The target is fatty-acyl-CoA synthase from the Terrabacteria group.

Target sequence: MIITGGENVYSPEVERVLAEHPDVADVAVIGVPDDRWGESVKAVVQPVDGHSLDPDDLVAYARRRLAGYKVPRSIDVVAEMPRNATGKILKKVLRHPYWPDRAI

Starting antibody Fv, numbered sequentially along each chain: VH: QVQLVQSGAEVKKPGASVKVSCKASGYTFTNHPIHWVRQAPGQGLEWMGRILPNRGETKYAPRLQDRVTMTRDTSTSTVYMELSSLRSEDTAVYYCARLSYVPAGEHYWGQGTTVTVSS VL: DVVMTQSPLSLPVTLGQPASISCKSSQSLQEDRFWTFLNWFQQRPGQSPRRLIYEAFIRASGVPDRFSGSGSGTDFTLKISRVEAEDVGVYYCMQYLEYPYTFGQGTRLEIK

Computed backbone of the complex, before any changes:
Amino acid sequence: MIITGGENVYSPEVERVLAEHPDVADVAVIGVPDDRWGESVKAVVQPVDGHSLDPDDLVAYARRRLAGYKVPRSIDVVAEMPRNATGKILKKVLRHPYWPDRAI
Amino acid sequence: QVQLVQSGAEVKKPGASVKVSCKASGYTFTNHPIHWVRQAPGQGLEWMGRILPNRGETKYAPRLQDRVTMTRDTSTSTVYMELSSLRSEDTAVYYCARLSYVPAGEHYWGQGTTVTVSS
Amino acid sequence: DVVMTQSPLSLPVTLGQPASISCKSSQSLQEDRFWTFLNWFQQRPGQSPRRLIYEAFIRASGVPDRFSGSGSGTDFTLKISRVEAEDVGVYYCMQYLEYPYTFGQGTRLEIK
């Protein structure tokens, strides 16, 4: 669960909305440190193979479908998502660059 | 590093057209919109429109929509802005820019292209 | 179209002194308390514009902390706590709430 500006954001809800975008193959939503909001919502997105993805279009897509505090403030586009052997996305790996001094 | 490199200065007569190029490098061209902004001498900035290089979708400022055309060539990572029926008030520096309103996104601007329209 | 109005249009400042630039929009740039669709740009002499502040309040990467943004609704302010020689240029506010994106007229900051 992400806490941004004192509001709770349930990352699976945001992920479901973003996953419906026609250029999104896969998505993970994480919280990252934010000096103004405490945490901000970040989407890590893998485009459909052969497609490209405009982060600003994805934010606009989300703004039409989610309350403002749930909308990602940043988007990372990745070639492939980190996964374990069962296919589960490893959000700990995605969070690590943003949360210094934390164990992997 | 991200670079946007524009074509050279142009001098045109009223009624002509101009086509300015903007070559992108240092990132995946189709992942980011390209905007065009112009600045008349001694004046402020005016947003002209943007193109999504993925599918070539455009949005234009209503003041210019009848005269501006934006295209791209994904094989050369180049965006073009064409302005037709030129008038003296179209004299300006024309910038292409990669603008992002997502906090992780950086803004990058081309060096500008001076277009002079004189009779 | 959203009209952006800046004041002053010319701002002579003594080195080391603060500067304050006002920007007013013809409609609210806040849809809720979480999103404020205002940028501040700096254009140094002979250079392309660069973004200083986004979301009205947040410094872009590499922007010195002497720059800050404030405001709400339709009224916004850019402040420079101590003006340096490198701050000479023209400052623009811009709304990105809706197309067409629109800029203020610009505020020319000069060292007197």

Every structure here is predicted, and every binding outcome is inferred from those models rather than measured.

The first candidate, VH N31D in CDR-H1, is predicted to leave binding about the same, so the starting design remains the incumbent. The asparagine only brushes target S52 to P55 and V77, and the aspartate finds no steady partner. Nearby changes may cancel: VH R50 gains a salt bridge to target D54 while VH R55 loses one to target D23.

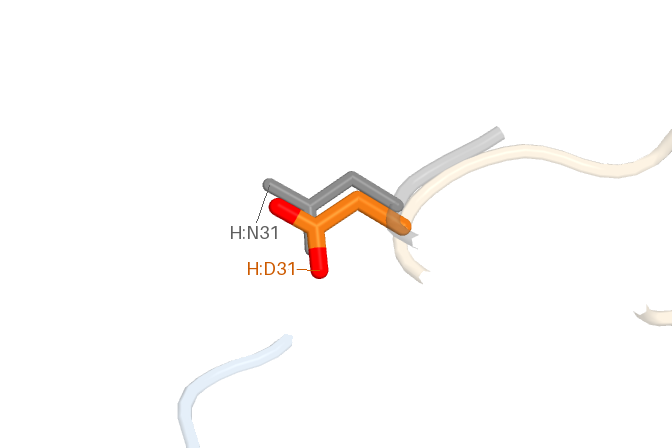
VH N31D, with the old side chain in gray superimposed on the new in orange; target residues, otherwise blue, are too distant to be drawn. In every panel, a dashed line is a polar contact in that particular model; the description keeps to bonds found in a majority of the models.

VH S100R, in CDR-H3, is predicted to strengthen binding and becomes the incumbent. The contacts do not explain this. The serine's hydrogen bond to target D56 disappears, the arginine makes no consistent contact, and the backbone of VH T30 loses its hydrogen bond to target S52.

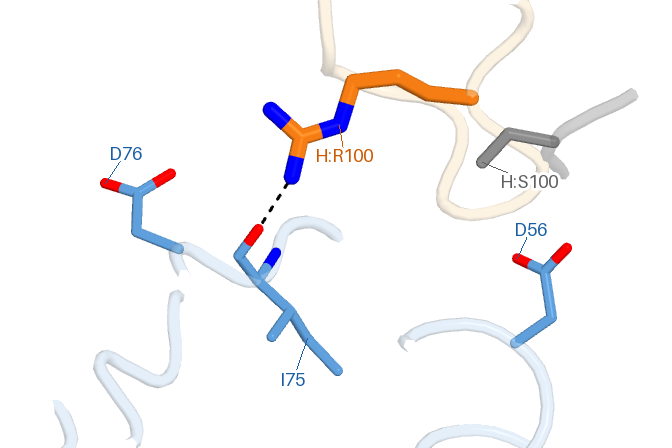
VH S100R beside target D56, I75 and D76.

Combining VH R50Y in CDR-H2, VH R100K and VL D32E in CDR-L1 is predicted to weaken binding greatly. In the incumbent, VH R50 forms a salt bridge with target D54, and VL D32 grazes target G68. Losing that charge pair is a plausible cause, but the candidate cannot be placed reliably on the target, and the three effects cannot be separated.

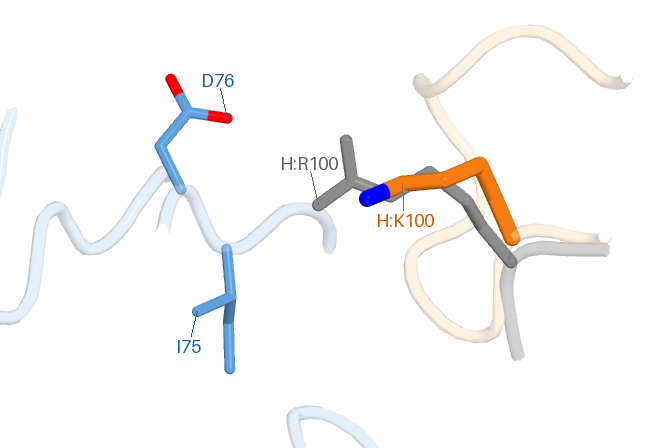
VH R100K, superimposed on the incumbent's pose, near target I75 and D76.

The next candidate carries VH R100S, VL F57S in CDR-L2 and VL Y99F in CDR-L3, and its predicted binding is much weaker. The replacements remove the VL F57 ring that rests against target R36 and the VL Y99 hydroxyl, the likely source of a hydrogen bond to target D56. The resulting model is too uncertain to show new contacts.

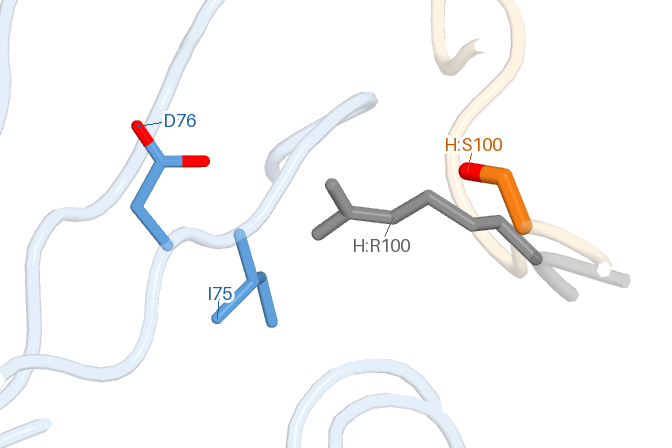
VH R100S, overlaid on the incumbent's pose, with target I75 and D76.

With only VH R100S and VL F57S, binding is again predicted to weaken sharply, so VL Y99F is not needed for such a drop. No trustworthy pose emerges. Lost packing on target R36 may contribute, but the pair also undoes the earlier gain at VH 100, and neither replacement can take the blame alone.

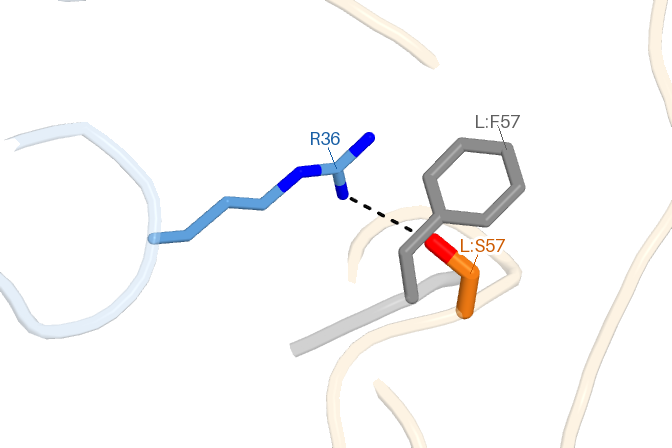
VL F57S next to target R36.

VL E55R, in CDR-L2, is predicted to weaken binding severely on its own. The glutamate forms a salt bridge with R73 in a target loop, and arginine would put like charges together there. Repulsion is a reasonable inference, although there is no dependable pose in which to check it.

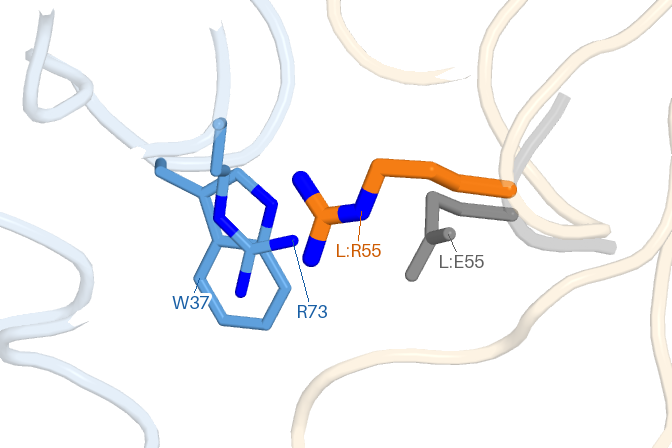
VL E55R, laid onto the incumbent's pose, with target W37 and R73.

In CDR-L1, VL F34L and VL W35M together bring a large predicted weakening of binding. VL F34 lies against target E7, W37 and Y69, with a backbone hydrogen bond to R73. VL W35 covers target G68, V71, P72 and R73 and hydrogen-bonds to the G68 backbone. The candidate does not dock convincingly, probably because smaller aliphatic side chains cannot supply that broad aromatic surface.

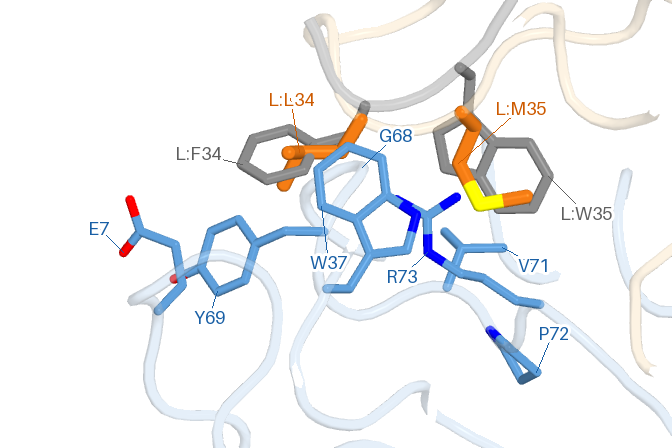
VL F34L and W35M among target E7, W37, G68, Y69, V71, P72 and R73.

Pairing VH L52K in CDR-H2 with VL I58D in CDR-L2 is predicted to strengthen binding, and both are carried forward. Where the leucine leans on target D54, the lysine forms a salt bridge with D57. The aspartate keeps the isoleucine's packing against target R36 and adds a salt bridge to it. Each trades a hydrophobic group for a complementary charge, though their shares of the gain are unknown. VH N31 also engages target L53, and VH R100 now meets target P55.

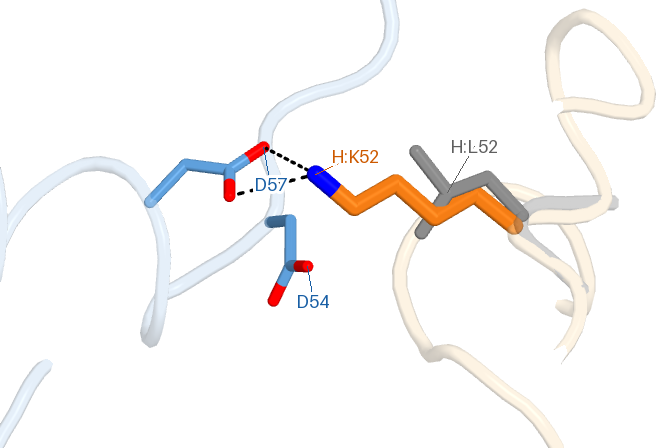
VH L52K with target D54 and D57, the old binder superimposed on the new pose.

On this background, the reversal VH R100S is predicted to strengthen binding and gives the new incumbent. By now the arginine has salt bridges to target D54 and D56, whereas the serine hardly reaches D56. VH V102 exchanges contact with target D56 for I75. These contacts offer no clear reason for the gain, and the preference at VH 100 seems to depend on its surroundings.

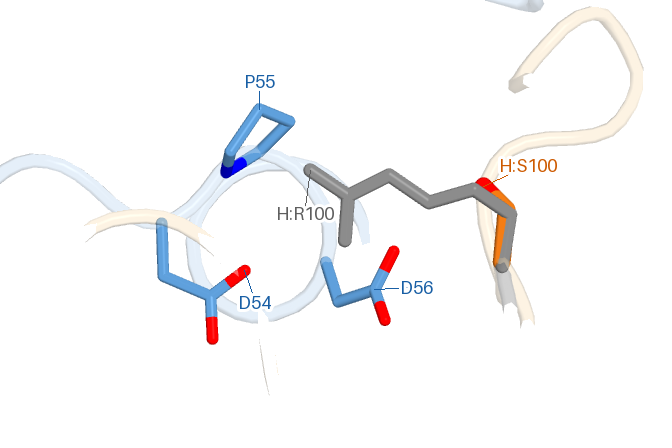
VH R100S beside target D54, P55 and D56.

VH Y101T, in CDR-H3, makes little difference to predicted binding and is not kept. The tyrosine lies along the target helix at D56, V59 and R63 and hydrogen-bonds to R63. Threonine gives that up but retains the backbone hydrogen bond to target D56. New hydrogen bonds to D56, from the threonine side chain and from VH S100, may compensate.

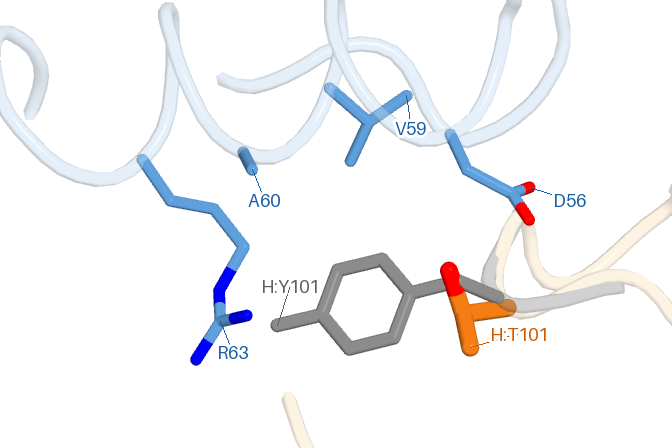
VH Y101T against target D56, V59, A60 and R63.

VH T30L and P33G in CDR-H1, with VH G105I in CDR-H3, are predicted to strengthen binding, and all three join the incumbent. Leucine packs against target S52, which threonine only skims, and isoleucine reaches target P55 where glycine has no steady contact. Glycine at VH 33 surrenders most of the proline's contact with target D54. Elsewhere, VH R55 pairs with target D23 and VH S100 hydrogen-bonds to target D56, while VH Y101 leaves target R63. Added packing may help, but no single replacement can be credited.

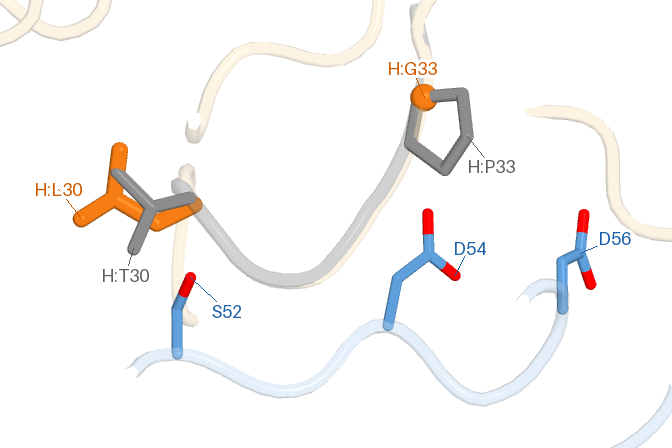
VH P33G and T30L with target S52, D54 and D56.

Tried alone, VL F57S leaves predicted binding essentially unchanged, and the incumbent stands. A serine hydrogen bond to target R36 replaces the ring's packing, and the VL E55 backbone adds another to the same arginine. The ring therefore looks dispensable here, and the earlier losses involving this replacement may reflect their different background.

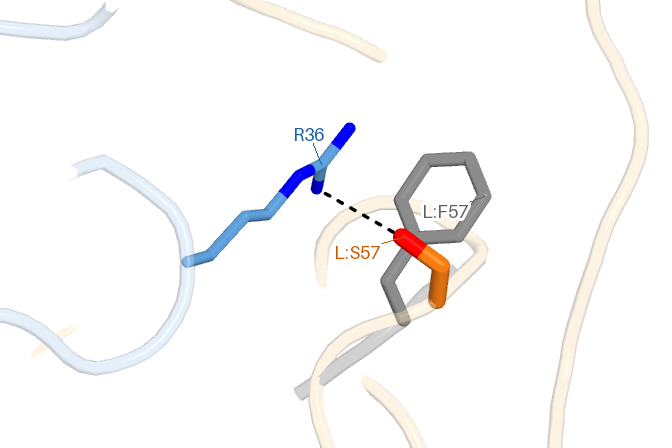
VL F57S facing target R36.

VH L30R is predicted to bind about as well as the incumbent, which keeps its leucine. Packing on target S52 dwindles to a glancing touch with arginine. That this costs so little suggests the leucine's contact is not a major support.

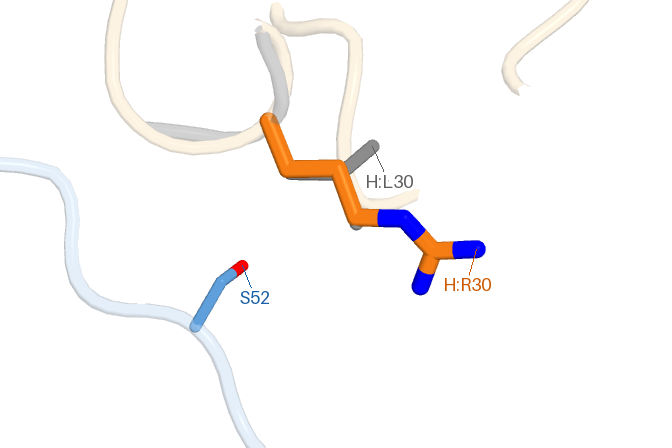
VH L30R near target S52.

With VL R33K in CDR-L1, predicted binding holds level, and the arginine stays. It hydrogen-bonds to the target G5 backbone and forms a salt bridge with target E7, while lysine merely grazes G5 and W37. These polar contacts apparently add little net benefit, at least while a positive charge remains.

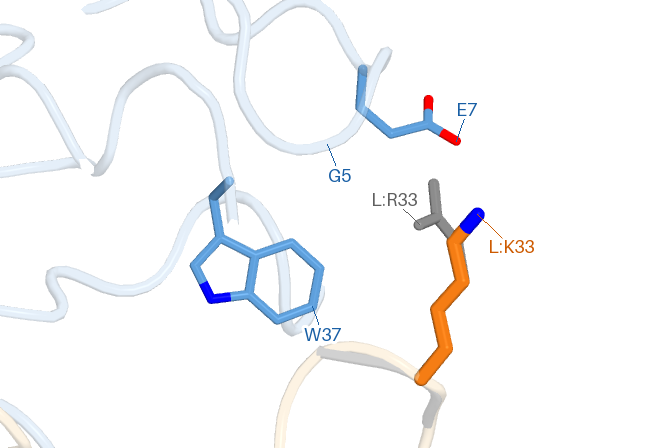
VL R33K with target G5, E7 and W37.

VL F37Y, in the same loop, has no appreciable effect on predicted binding and is set aside. Either ring packs against target R63, so the hydroxyl seems to be accommodated without being useful. VH N54 loses its hydrogen bond to target S52, and VH Y101 its packing on target A60, at no evident cost.

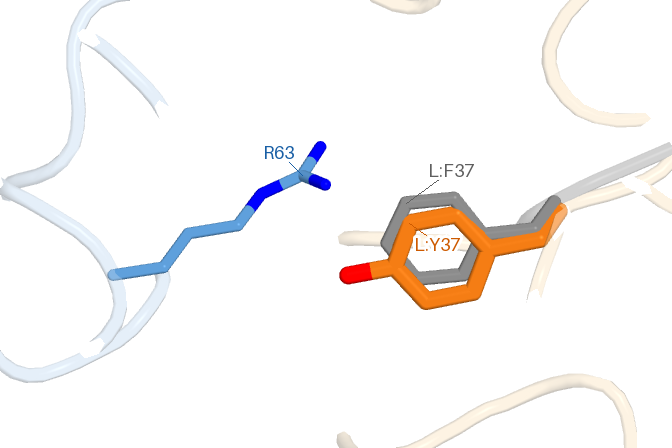
VL F37Y against target R63.

Binding is predicted to stay much the same with VL F57Y, so phenylalanine is retained. Both rings rest on target R36. Together with the serine variant, this suggests that the arginine accepts either an aromatic face or a small hydrogen-bonding partner in this setting.

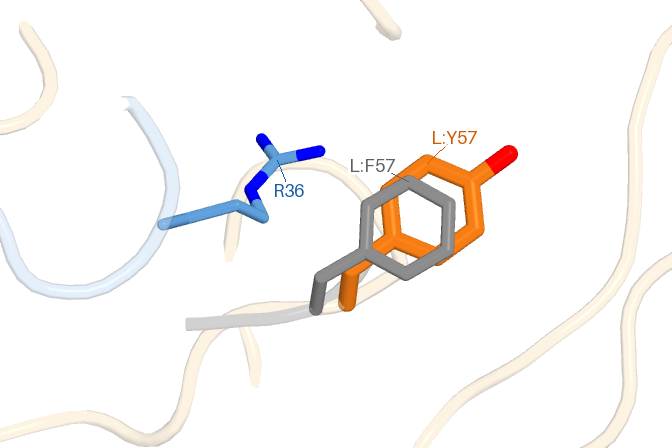
VL F57Y alongside target R36.

VH L99H with VH S100R, adjacent in CDR-H3, is predicted to weaken binding greatly. Leucine and histidine alike scarcely touch target D56, but arginine forfeits the serine's hydrogen bond to it and only skims P55 and D56. VH Y101 also loses its hydrogen bonds to the target backbone at D56 and A60, along with its packing on A60. The pair probably unsettles the loop's fit against the helix, though either replacement could be responsible.

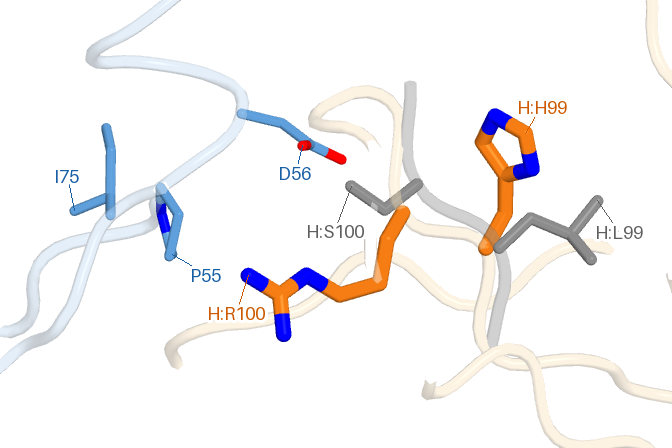
VH S100R and L99H near target P55, D56 and I75.

A candidate with VH R55N in CDR-H2, VH P103Q in CDR-H3 and VL D58E is predicted to weaken binding and is not adopted. Asparagine drops the salt bridge to target D23, while glutamate preserves the one to target R36. Glutamine replaces the proline's packing on target R73 with a hydrogen bond between backbones, as VH A104 loses its own to R73. VH Y101 also lets go of target A60. The two VH replacements look the likelier causes, but none is isolated.

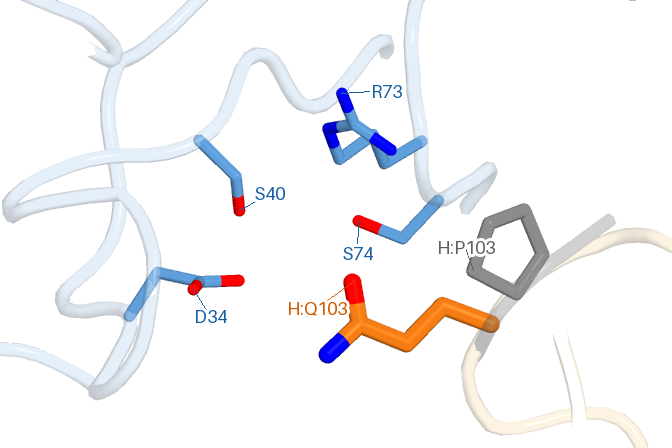
VH P103Q with target D34, S40, R73 and S74.

The best design overall carries VH T30L, P33G, L52K and G105I with VL I58D, and has the original serine at VH 100. It is predicted to bind far more strongly than the start, and its interface is modelled with confidence.

Its sequence: VH: QVQLVQSGAEVKKPGASVKVSCKASGYTFLNHGIHWVRQAPGQGLEWMGRIKPNRGETKYAPRLQDRVTMTRDTSTSTVYMELSSLRSEDTAVYYCARLSYVPAIEHYWGQGTTVTVSS VL: DVVMTQSPLSLPVTLGQPASISCKSSQSLQEDRFWTFLNWFQQRPGQSPRRLIYEAFDRASGVPDRFSGSGSGTDFTLKISRVEAEDVGVYYCMQYLEYPYTFGQGTRLEIK

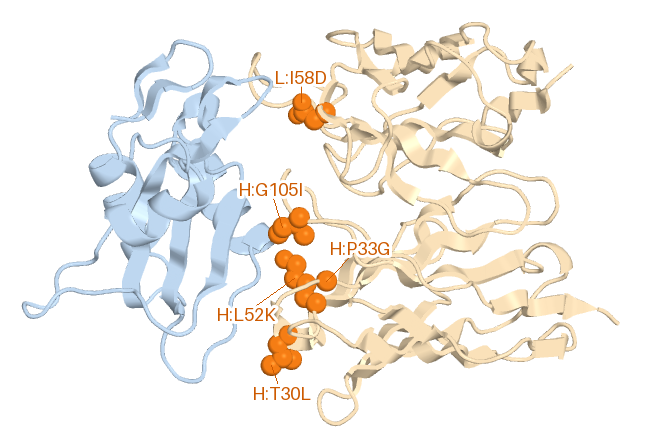
The whole final complex, with the target in pale blue, the binder in pale orange and the side chains that differ from the start as orange spheres.

On the VL side, the predictions favor large aromatics at VL 34 and 35, judged as a pair, against target W37 and the stretch from G68 to R73. They also favor an acid at VL 55 opposite target R73, and the best design puts another at VL 58 opposite target R36.

On the VH side, the favored design meets an acidic surface with positive charges, VH K52 at target D57 and VH R55 at target D23. Its CDR-H3 fits the helix beginning at target P55, using a small hydrogen-bond donor at VH 100, a hydroxyl-bearing residue at VH 101 and hydrophobic side chains at VH 102 and 105, while VH P103 rests on target R73.

There is room for the variations tried at VH 30 and 101 and VL 33 and 37, and, in the final background, at VL 57. The predictions argue against reversing the charge at VL 55 or removing both aromatics at VL 34 and 35. Less directly, they disfavor stripping the charge from VH R50 or R55, replacing VH P103, or combining histidine and arginine at VH 99 and 100. Since arginine at VH 100 is favored in one background and disfavored in another, that position is worth reassessing whenever the interface around it changes.